A glutamate set between two histidines marks this site on the target, a peptidase M41 domain-containing protein from Alphaproteobacteria. The binder is a nanobody of 120 residues, numbered sequentially along its chain. Every structure and outcome here is a computer prediction, untested by experiment.

Target sequence: MRMKIKLEAAYHEAGHIVAAKRSIFHDVVGGVDLEAYGAGGTHISLSKTKLRNAGKIQSPSSQHDKDVAKDLAVVLTAGFAAEQIAAQKNLALTPNRQCADPDYDFLDDVLQNAGLSRKTDRAELAAHTLLTQEWEKVERIAALAFEKGGLSSAQLDELINEILL

Starting binder: EVQLVESGGGLVQPGGSLRLSCAASGFTFSKYSMAWFRQAPGKEREFVAESPSARFIYYGASVVGRFTMSRDDSKNTVYLQMNSLRAEDTAVYYCAAKSRKTGDTNFAYWGQGTLVTVSS

Backbone model:
């Protein structure tokens, strides 16, 4: 059976996108796949340029750097945070934590590997704060992604250049 | 028993595209970082890309902008979309896996490889 595309998925991925673009070390790669809700519908990577601007060199151990890990934690929690904010504004929406479980499972490993055990609550607060401040941009990304059933890499890049730069 | 089985290799012209797949079994896929490596004849194995989770991906410098890695945890499968292929991309491509545990830097599990030949 064809999977129905959910508006919660659009907010989820928009949350990751805004958080990654505003992050100190990370960036978005590719487009938005709303059928991959809970399965990495938006790809995130370390940005060599952002690392270099902060005086760091990308290496196999970069993901264990405490500053990099804290930054990634905000990005990883931003998907579910966006769903929660959206549901506060539209009571027909229901946040789905199970679709965020892969992000939280990876987050646990990220924090443990950086020696920052169990700081998930701080990351969640930071993500919620950021997305609340940027909500208009989250809304525009989510609305367009939902309208189009996803976004190609070119479509996402064009939108980001319009609203986040 | 852990198994990684690559597929999709073949002969392709320069500038062409090819998509590799790697089917995994024998471990909890979502708890593992998955990667692609390649080895050309007479050369050391080269890092291509790594996906610690479905959302998070690293690329090797020689393939950035040309290759796209993805993974589907529901199918225990990773993919490598290779575009703008060049002769120097000719190699045996290996799928690899490692636990995300603290201290693990080496990939413990490897497939048998799939040959990609880029030639006129």
């Amino acid at each position: 059976m064809r999977m129905k595309i959910k508006l919660e998925a659009a907010y989820h991925e928009a949350g990751h996108i805004v958080a990654a673009k505003r992050s100190i070390f990370h960036d978005v790669v590719g487009g938005v796949d709303l059928e991959a809700y809970g399965a990495g519908g938006t790809h995130i990577s370390l940005s060599k340029t952002k690392l270099r601007n902060a005086g760091k060199i990308q290496s196999p151990s970069s993901q264990h750097d405490k500053d990099v890990a804290k930054d990634l934690a905000v990005v990883l929690t931003a998907g579910f945070a966006a769903e929660q904010i959206a549901a506060q504004k539209n009571l027909a929406l229901t946040p789905n934590r199970q679709c965020a479980d892969p992000d939280y499972d990876f987050l646990d490993d990220v924090l443990q590997n950086a020696g920052l055990s169990r700081k998930t609550d701080r990351a969640e607060l930071a993500a919620h704060t950021l997305l609340t401040q940027e909500w208009e941009k989250v809304e525009r990304i989510a609305a367009l992604a939902f309208e189009k059933g996803g976004l190609s890499s070119a479509q996402l890049d064009e939108l980001i250049n319009e609203i986040l730069l | 028993e852990v198994q990684l089985v690559e597929s999709g290799g073949g002969l392709v012209q320069p500038g062409g595209s090819l998509r590799l797949s790697c089917a995994a079994s024998g471990f909890t896929f979502s708890k593992y970082s998955m990667a692609w490596f390649r080895q050309a004849p007479g050369k050391e194995r080269e890092f291509v890309a790594e996906s610690p989770s479905a959302r998070f991906i690293y690329y090797g410098a020689s393939v950035v902008g040309r290759f796209t890695m993805s993974r589907d945890d529901s199918k225990n499968t990773v993919y490598l979309q290779m575009n703008s292929l060049r002769a120097e991309d000719t190699a045996v491509y290996y799928c690899a896996a490692k636990s995300r545990k603290t201290g693990d830097t080496n990939f413990a599990y490897w497939g048998q490889g799939t040959l990609v030949t880029v030639s006129s």

The target's E13, H12 and H16 lie on a helix, with a strand (T42 to L46) and another helix (carrying D103, F106 and D109) nearby. The binder pairs its CDR2 backbone with the strand and reaches the latter helix with both CDR2 and CDR3. Each trial makes replacements in the template, meaning the best design so far.

Trial 1. Is the R55T+F56Y+I57G version a better binder than the template? R55 forms salt bridges with target E13 and D103, F56 nestles among target H26, I44, L46, L72 and F106, and I57 rests on target H43.

Result: No, it is predicted to be far poorer. Backbone pairing survives and Y56 hydrogen-bonds to target H26, but the salt bridges and the packing on target L46 and H43 disappear. Any of these losses could be responsible.

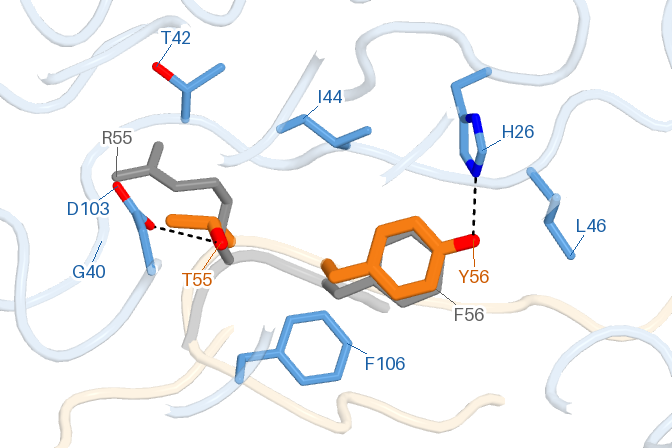
R55T and F56Y near target H26, I44 and D103, with old side chains gray, new ones orange and target residues blue. Here and below, any dashes link polar atoms that lie close in one sampled model; the description keeps to bonds found in a majority of the models.

Trial 2. Does P52R make the association less stable? P52, in CDR2, lies against target F106.

Result: No, predicted stability is about the same. R52 keeps that contact and hydrogen-bonds to target Q63, while binder Y58 loses its bond to Q63. Binder K31 and Y59 also gain contacts, with no net benefit.

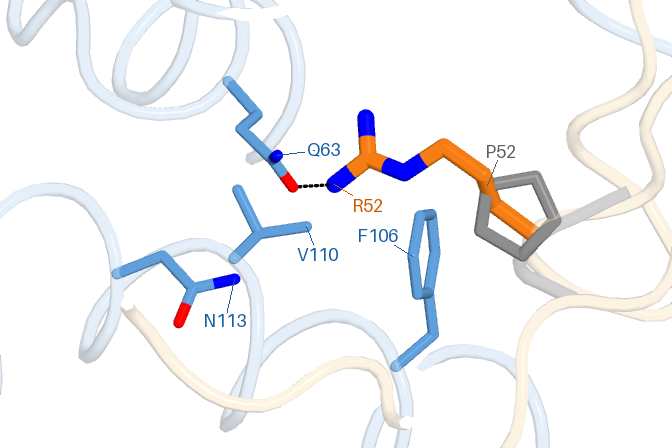
P52R beside target Q63 and F106.

Trial 3. Which direction does binding move with T102N? T102, in CDR3, has no lasting contact with the target.

Result: Predicted binding stays flat. N102 only grazes target N113, so this polar exchange probably sits too far out to matter.

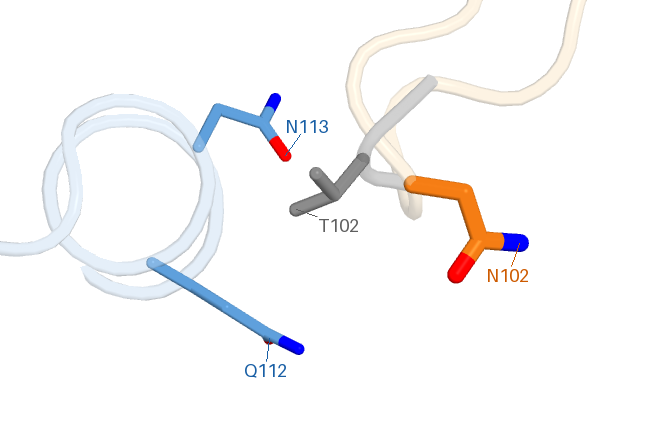
T102N near target Q112 and N113.

Trial 4. Does R55W+F56L+K101R give a better binder? R55 reaches target E13 and D103, F56 occupies the largely hydrophobic pocket by target L72, and K101 brushes target N113.

Result: No, the prediction is a poorer binder. The pose shifts: W55 only skims target G40 and G41, L56 retains just target F106, and R101 hardly meets the target. Binder Y58 moves onto target H26 and I44, apparently without making up for the lost charge pairing and packing.

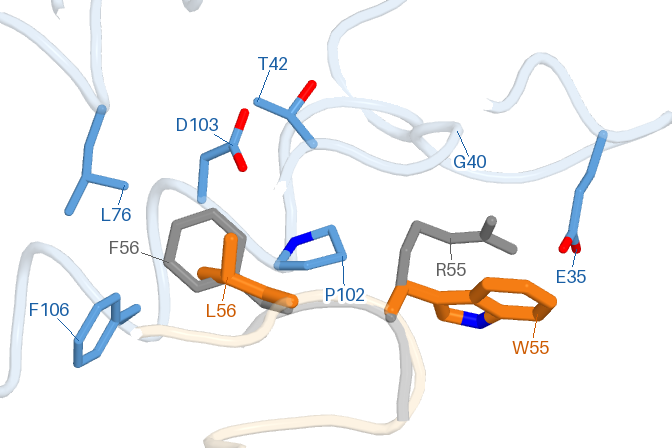
R55W and F56L in superimposed models, near target G40, D103 and F106.

Trial 5. Does F56E+Y58F+K101R destabilize the association? F56 sits in the pocket, Y58 touches target L46 and hydrogen-bonds to target Q63, and K101 lies at the rim.

Result: Yes, it is predicted to be much less stable, and no reliable pose emerges. Burying a carboxylate among leucines is a plausible cause, although the replacements are not separated.

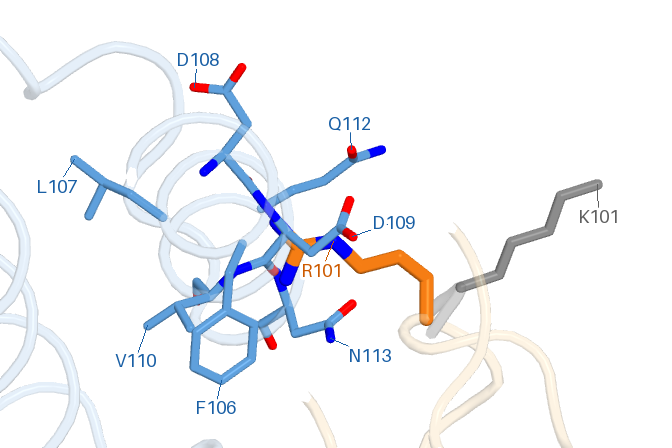
K101R overlaid on the template's pose, near target D109, Q112 and N113.

Trial 6. Which way does binding go with R55S+F56W+Y58F? The old residues engage the target's acidic pair (E13 and D103), its pocket and its Q63, respectively.

Result: Sharply downward in the prediction, with no trustworthy placement of the binder. Serine lacks arginine's reach and charge, and tryptophan may overfill the pocket.

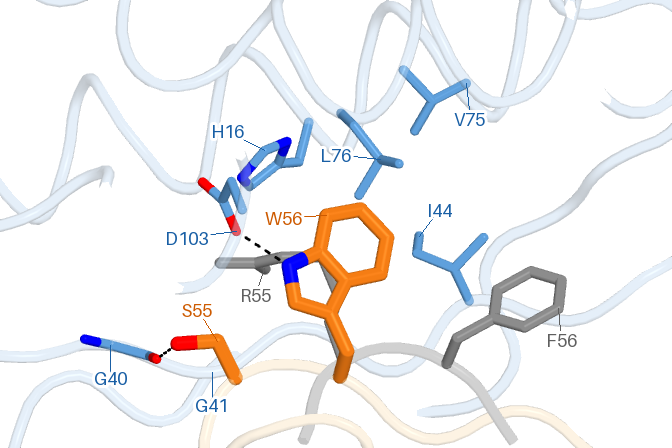
R55S and F56W near target H16, I44, L76 and D103.

Trial 7. Is the Y58N version a better binder? Y58 leans on target L46 and offers a hydrogen bond to target Q63.

Result: Yes, it is predicted to be better, and it becomes the template. N58 hydrogen-bonds to the backbone of target L46. Binder F56 now reaches target Q63 and binder T105 meets target S61, although binder I57 loses its backbone bond to target S45. Removing the bulky ring may let the partners settle closer.

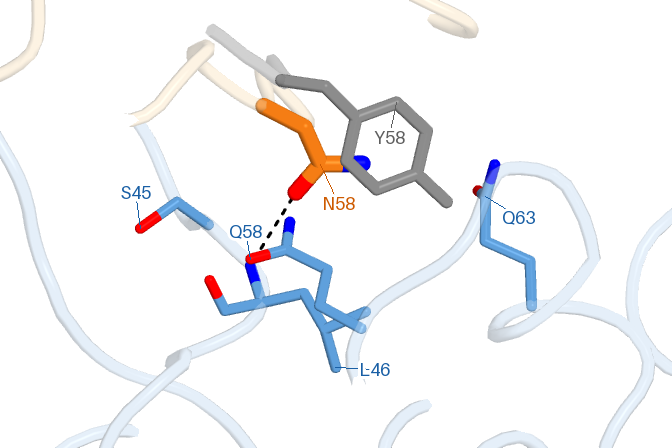
Y58N beside target S45, L46 and Q63.

Trial 8. Does N58W loosen the association? N58 bonds to the target backbone at L46.

Result: Yes, the computed association is far less stable. W58 lies against the target's Q58 instead, and binder T105 leaves target S61. A large ring seems to fit poorly at this end of the strand.

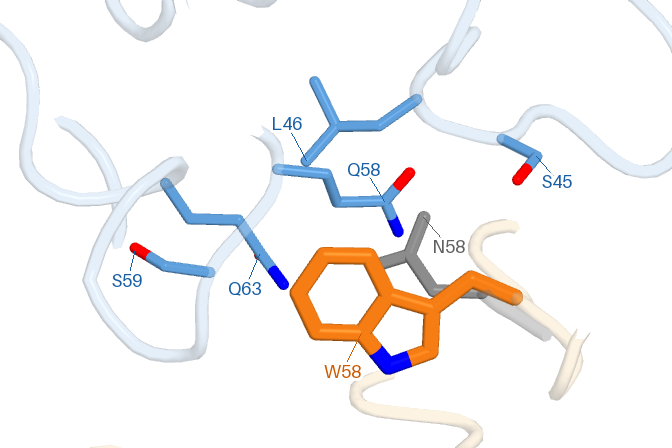
N58W near target L46, Q58 and Q63.

Trial 9. Where does I57T take binding? I57 covers target H43 while its backbone pairs with target I44.

Result: Predicted binding falls steeply. T57 keeps the pairing and even restores the bond to target S45, but the H43 contact goes, as does that of binder T105 with target S61. Threonine is probably too short and polar to cover the histidine ring.

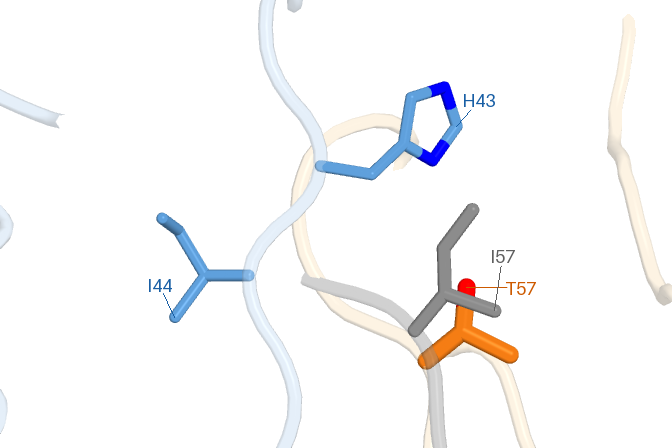
I57T beside target H43 and I44.

Trial 10. Does R55Y+F56L+N58I improve on the template? R55 pairs with the acidic residues, F56 fills the pocket, and N58 bonds to target L46.

Result: No, the modelled binder is much poorer. It adopts another pose, with the Y55 backbone bonded to target T42, L56 on target I44, and I58 on target I44 and F106. Without the salt bridges and the aromatic plug, the loop presumably loses its register.

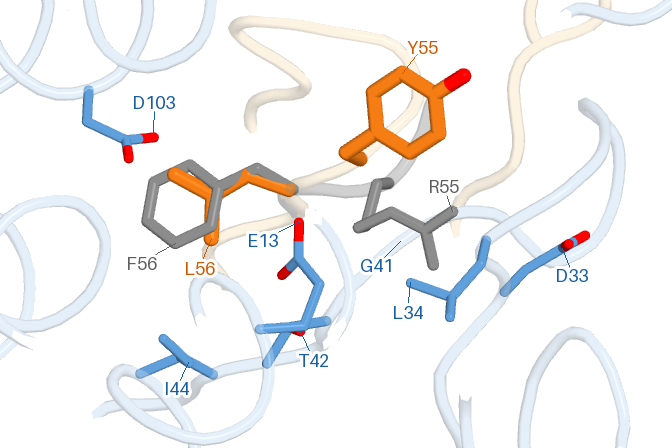
R55Y and F56L in superimposed models, near target E13, T42 and I44.

Trial 11. Does P52A make the association less stable? P52 contacts target F106.

Result: No, it is predicted to become more stable, and A52 enters the template. Alanine still touches target F106, and binder I57 regains its backbone bond to target S45. A small residue without proline's rigidity may ease the loop's fit, though that bond also appears in poorer variants and cannot be the whole explanation.

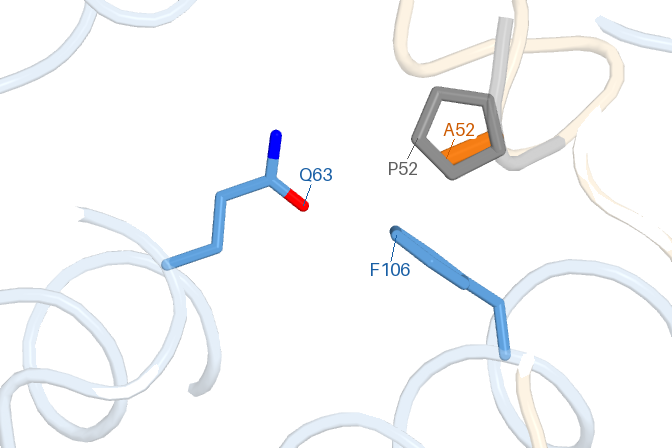
P52A beside target Q63 and F106.

Trial 12. Which direction does binding move with R100W+K101H+G103F? In CDR3, R100 lies on target F106, forms a salt bridge with target D109 and bonds through its backbone to target N113. K101 and G103 make only glancing contact.

Result: Far downward in the prediction, leaving the pose uncertain. Losing positive charge beside an acidic helix, or crowding the loop with rings, could each explain it.

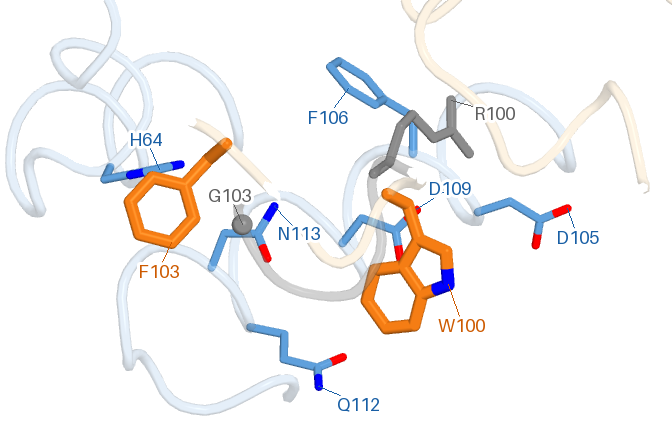
R100W and G103F overlaid on the template's pose, near target H64, F106 and D109.

Trial 13. Is the F56N version a better binder? F56 is surrounded by target H26, I44, S45, L46, Q63, L72 and F106.

Result: No, it is predicted to be far poorer, with no dependable pose. This single replacement isolates position 56: a small polar amide probably cannot fill the space or repay the cost of leaving water.

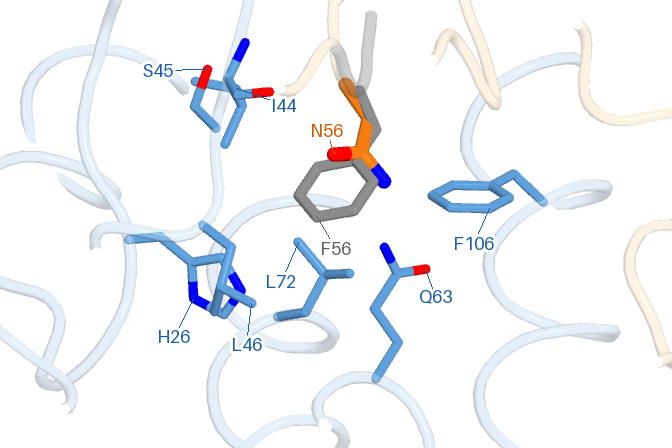
F56N overlaid on the template's pose, among target H26, I44, L46, L72 and F106.

Trial 14. Does R55E+F56L+Y59L destabilize the association? R55 meets target E13 and D103, F56 occupies the pocket, and Y59 lightly brushes target V29, H43 and S45.

Result: Yes, predicted stability drops greatly, and the binder finds no convincing position. Glutamate would face like charges, and leucine may underfill the pocket.

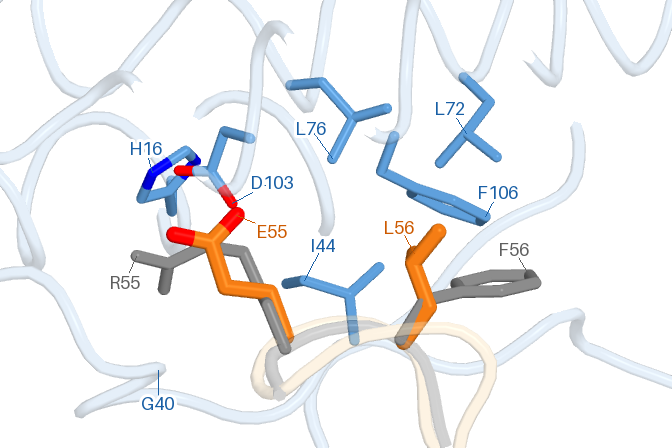
R55E and F56L overlaid on the template's pose, near target H16, L72 and D103.

Trial 15. Which way does binding go with R55N+F56E+T102S? R55 and F56 hold the acidic pair and the pocket, while T102 just grazes target N113.

Result: Computed binding goes a long way down, and the pose is unresolved. Removing the positive charge and putting an acid in the pocket probably matter more than the mild CDR3 change.

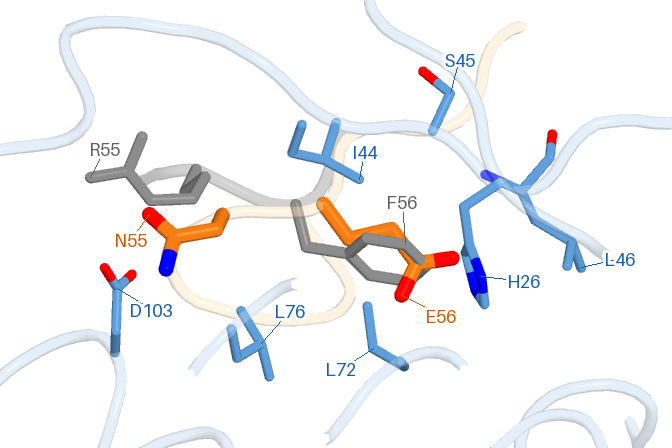
R55N and F56E overlaid on the template's pose, near target I44, L72 and D103.

Trial 16. Does A54V+I57M+N58L make a better binder? A54 hardly reaches target A39, G40 and H43, I57 covers target H43, and N58 bonds to the backbone of target L46.

Result: Yes, it is predicted to be better, and all three replacements are kept. V54 presses against target A39 and G40, M57 preserves the H43 contact and strand pairing, and L58 trades the hydrogen bond for packing on target L46. Added nonpolar contact is the likely reason, but no single replacement can be credited.

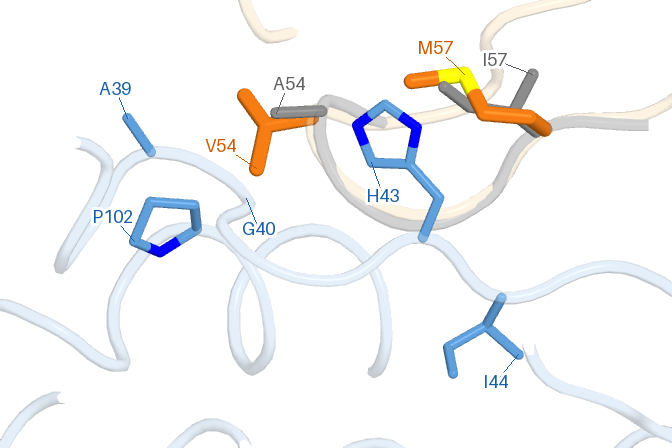
I57M and A54V near target A39, G40, H43 and I44.

The best design overall is that of trial 16, carrying P52A+A54V+I57M+Y58L relative to the start. It is predicted to bind far better than the starting nanobody, and its interface is modelled with confidence.

Final binder: EVQLVESGGGLVQPGGSLRLSCAASGFTFSKYSMAWFRQAPGKEREFVAESASVRFMLYGASVVGRFTMSRDDSKNTVYLQMNSLRAEDTAVYYCAAKSRKTGDTNFAYWGQGTLVTVSS

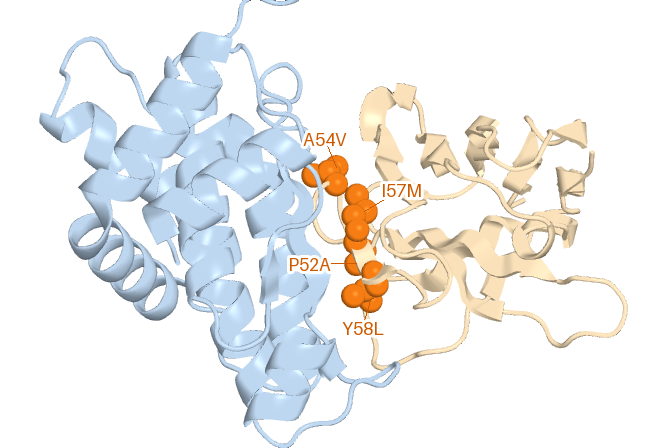
The final complex, with the target pale blue, the binder pale orange and side chains that differ from the start as orange spheres.

For this target, the predictions favor a CDR2 paired with the strand at target I44 and S45, with F56 in the neighboring pocket and R55 reaching target E13 and D103. Every variant replacing either residue fares worse, though only F56 is replaced alone. Around them, the predictions favor alanine at binder position 52, a sizeable nonpolar side chain at 57 over target H43, and a medium one such as asparagine or leucine at 58. Valine at 54 and retention of R100 against target D109 are supported only by combined replacements. The choices to avoid are small polar or acidic residues at 56, loss of the positive charge at 55, a short side chain at 57, large rings at 58, and crowding CDR3 with aromatics.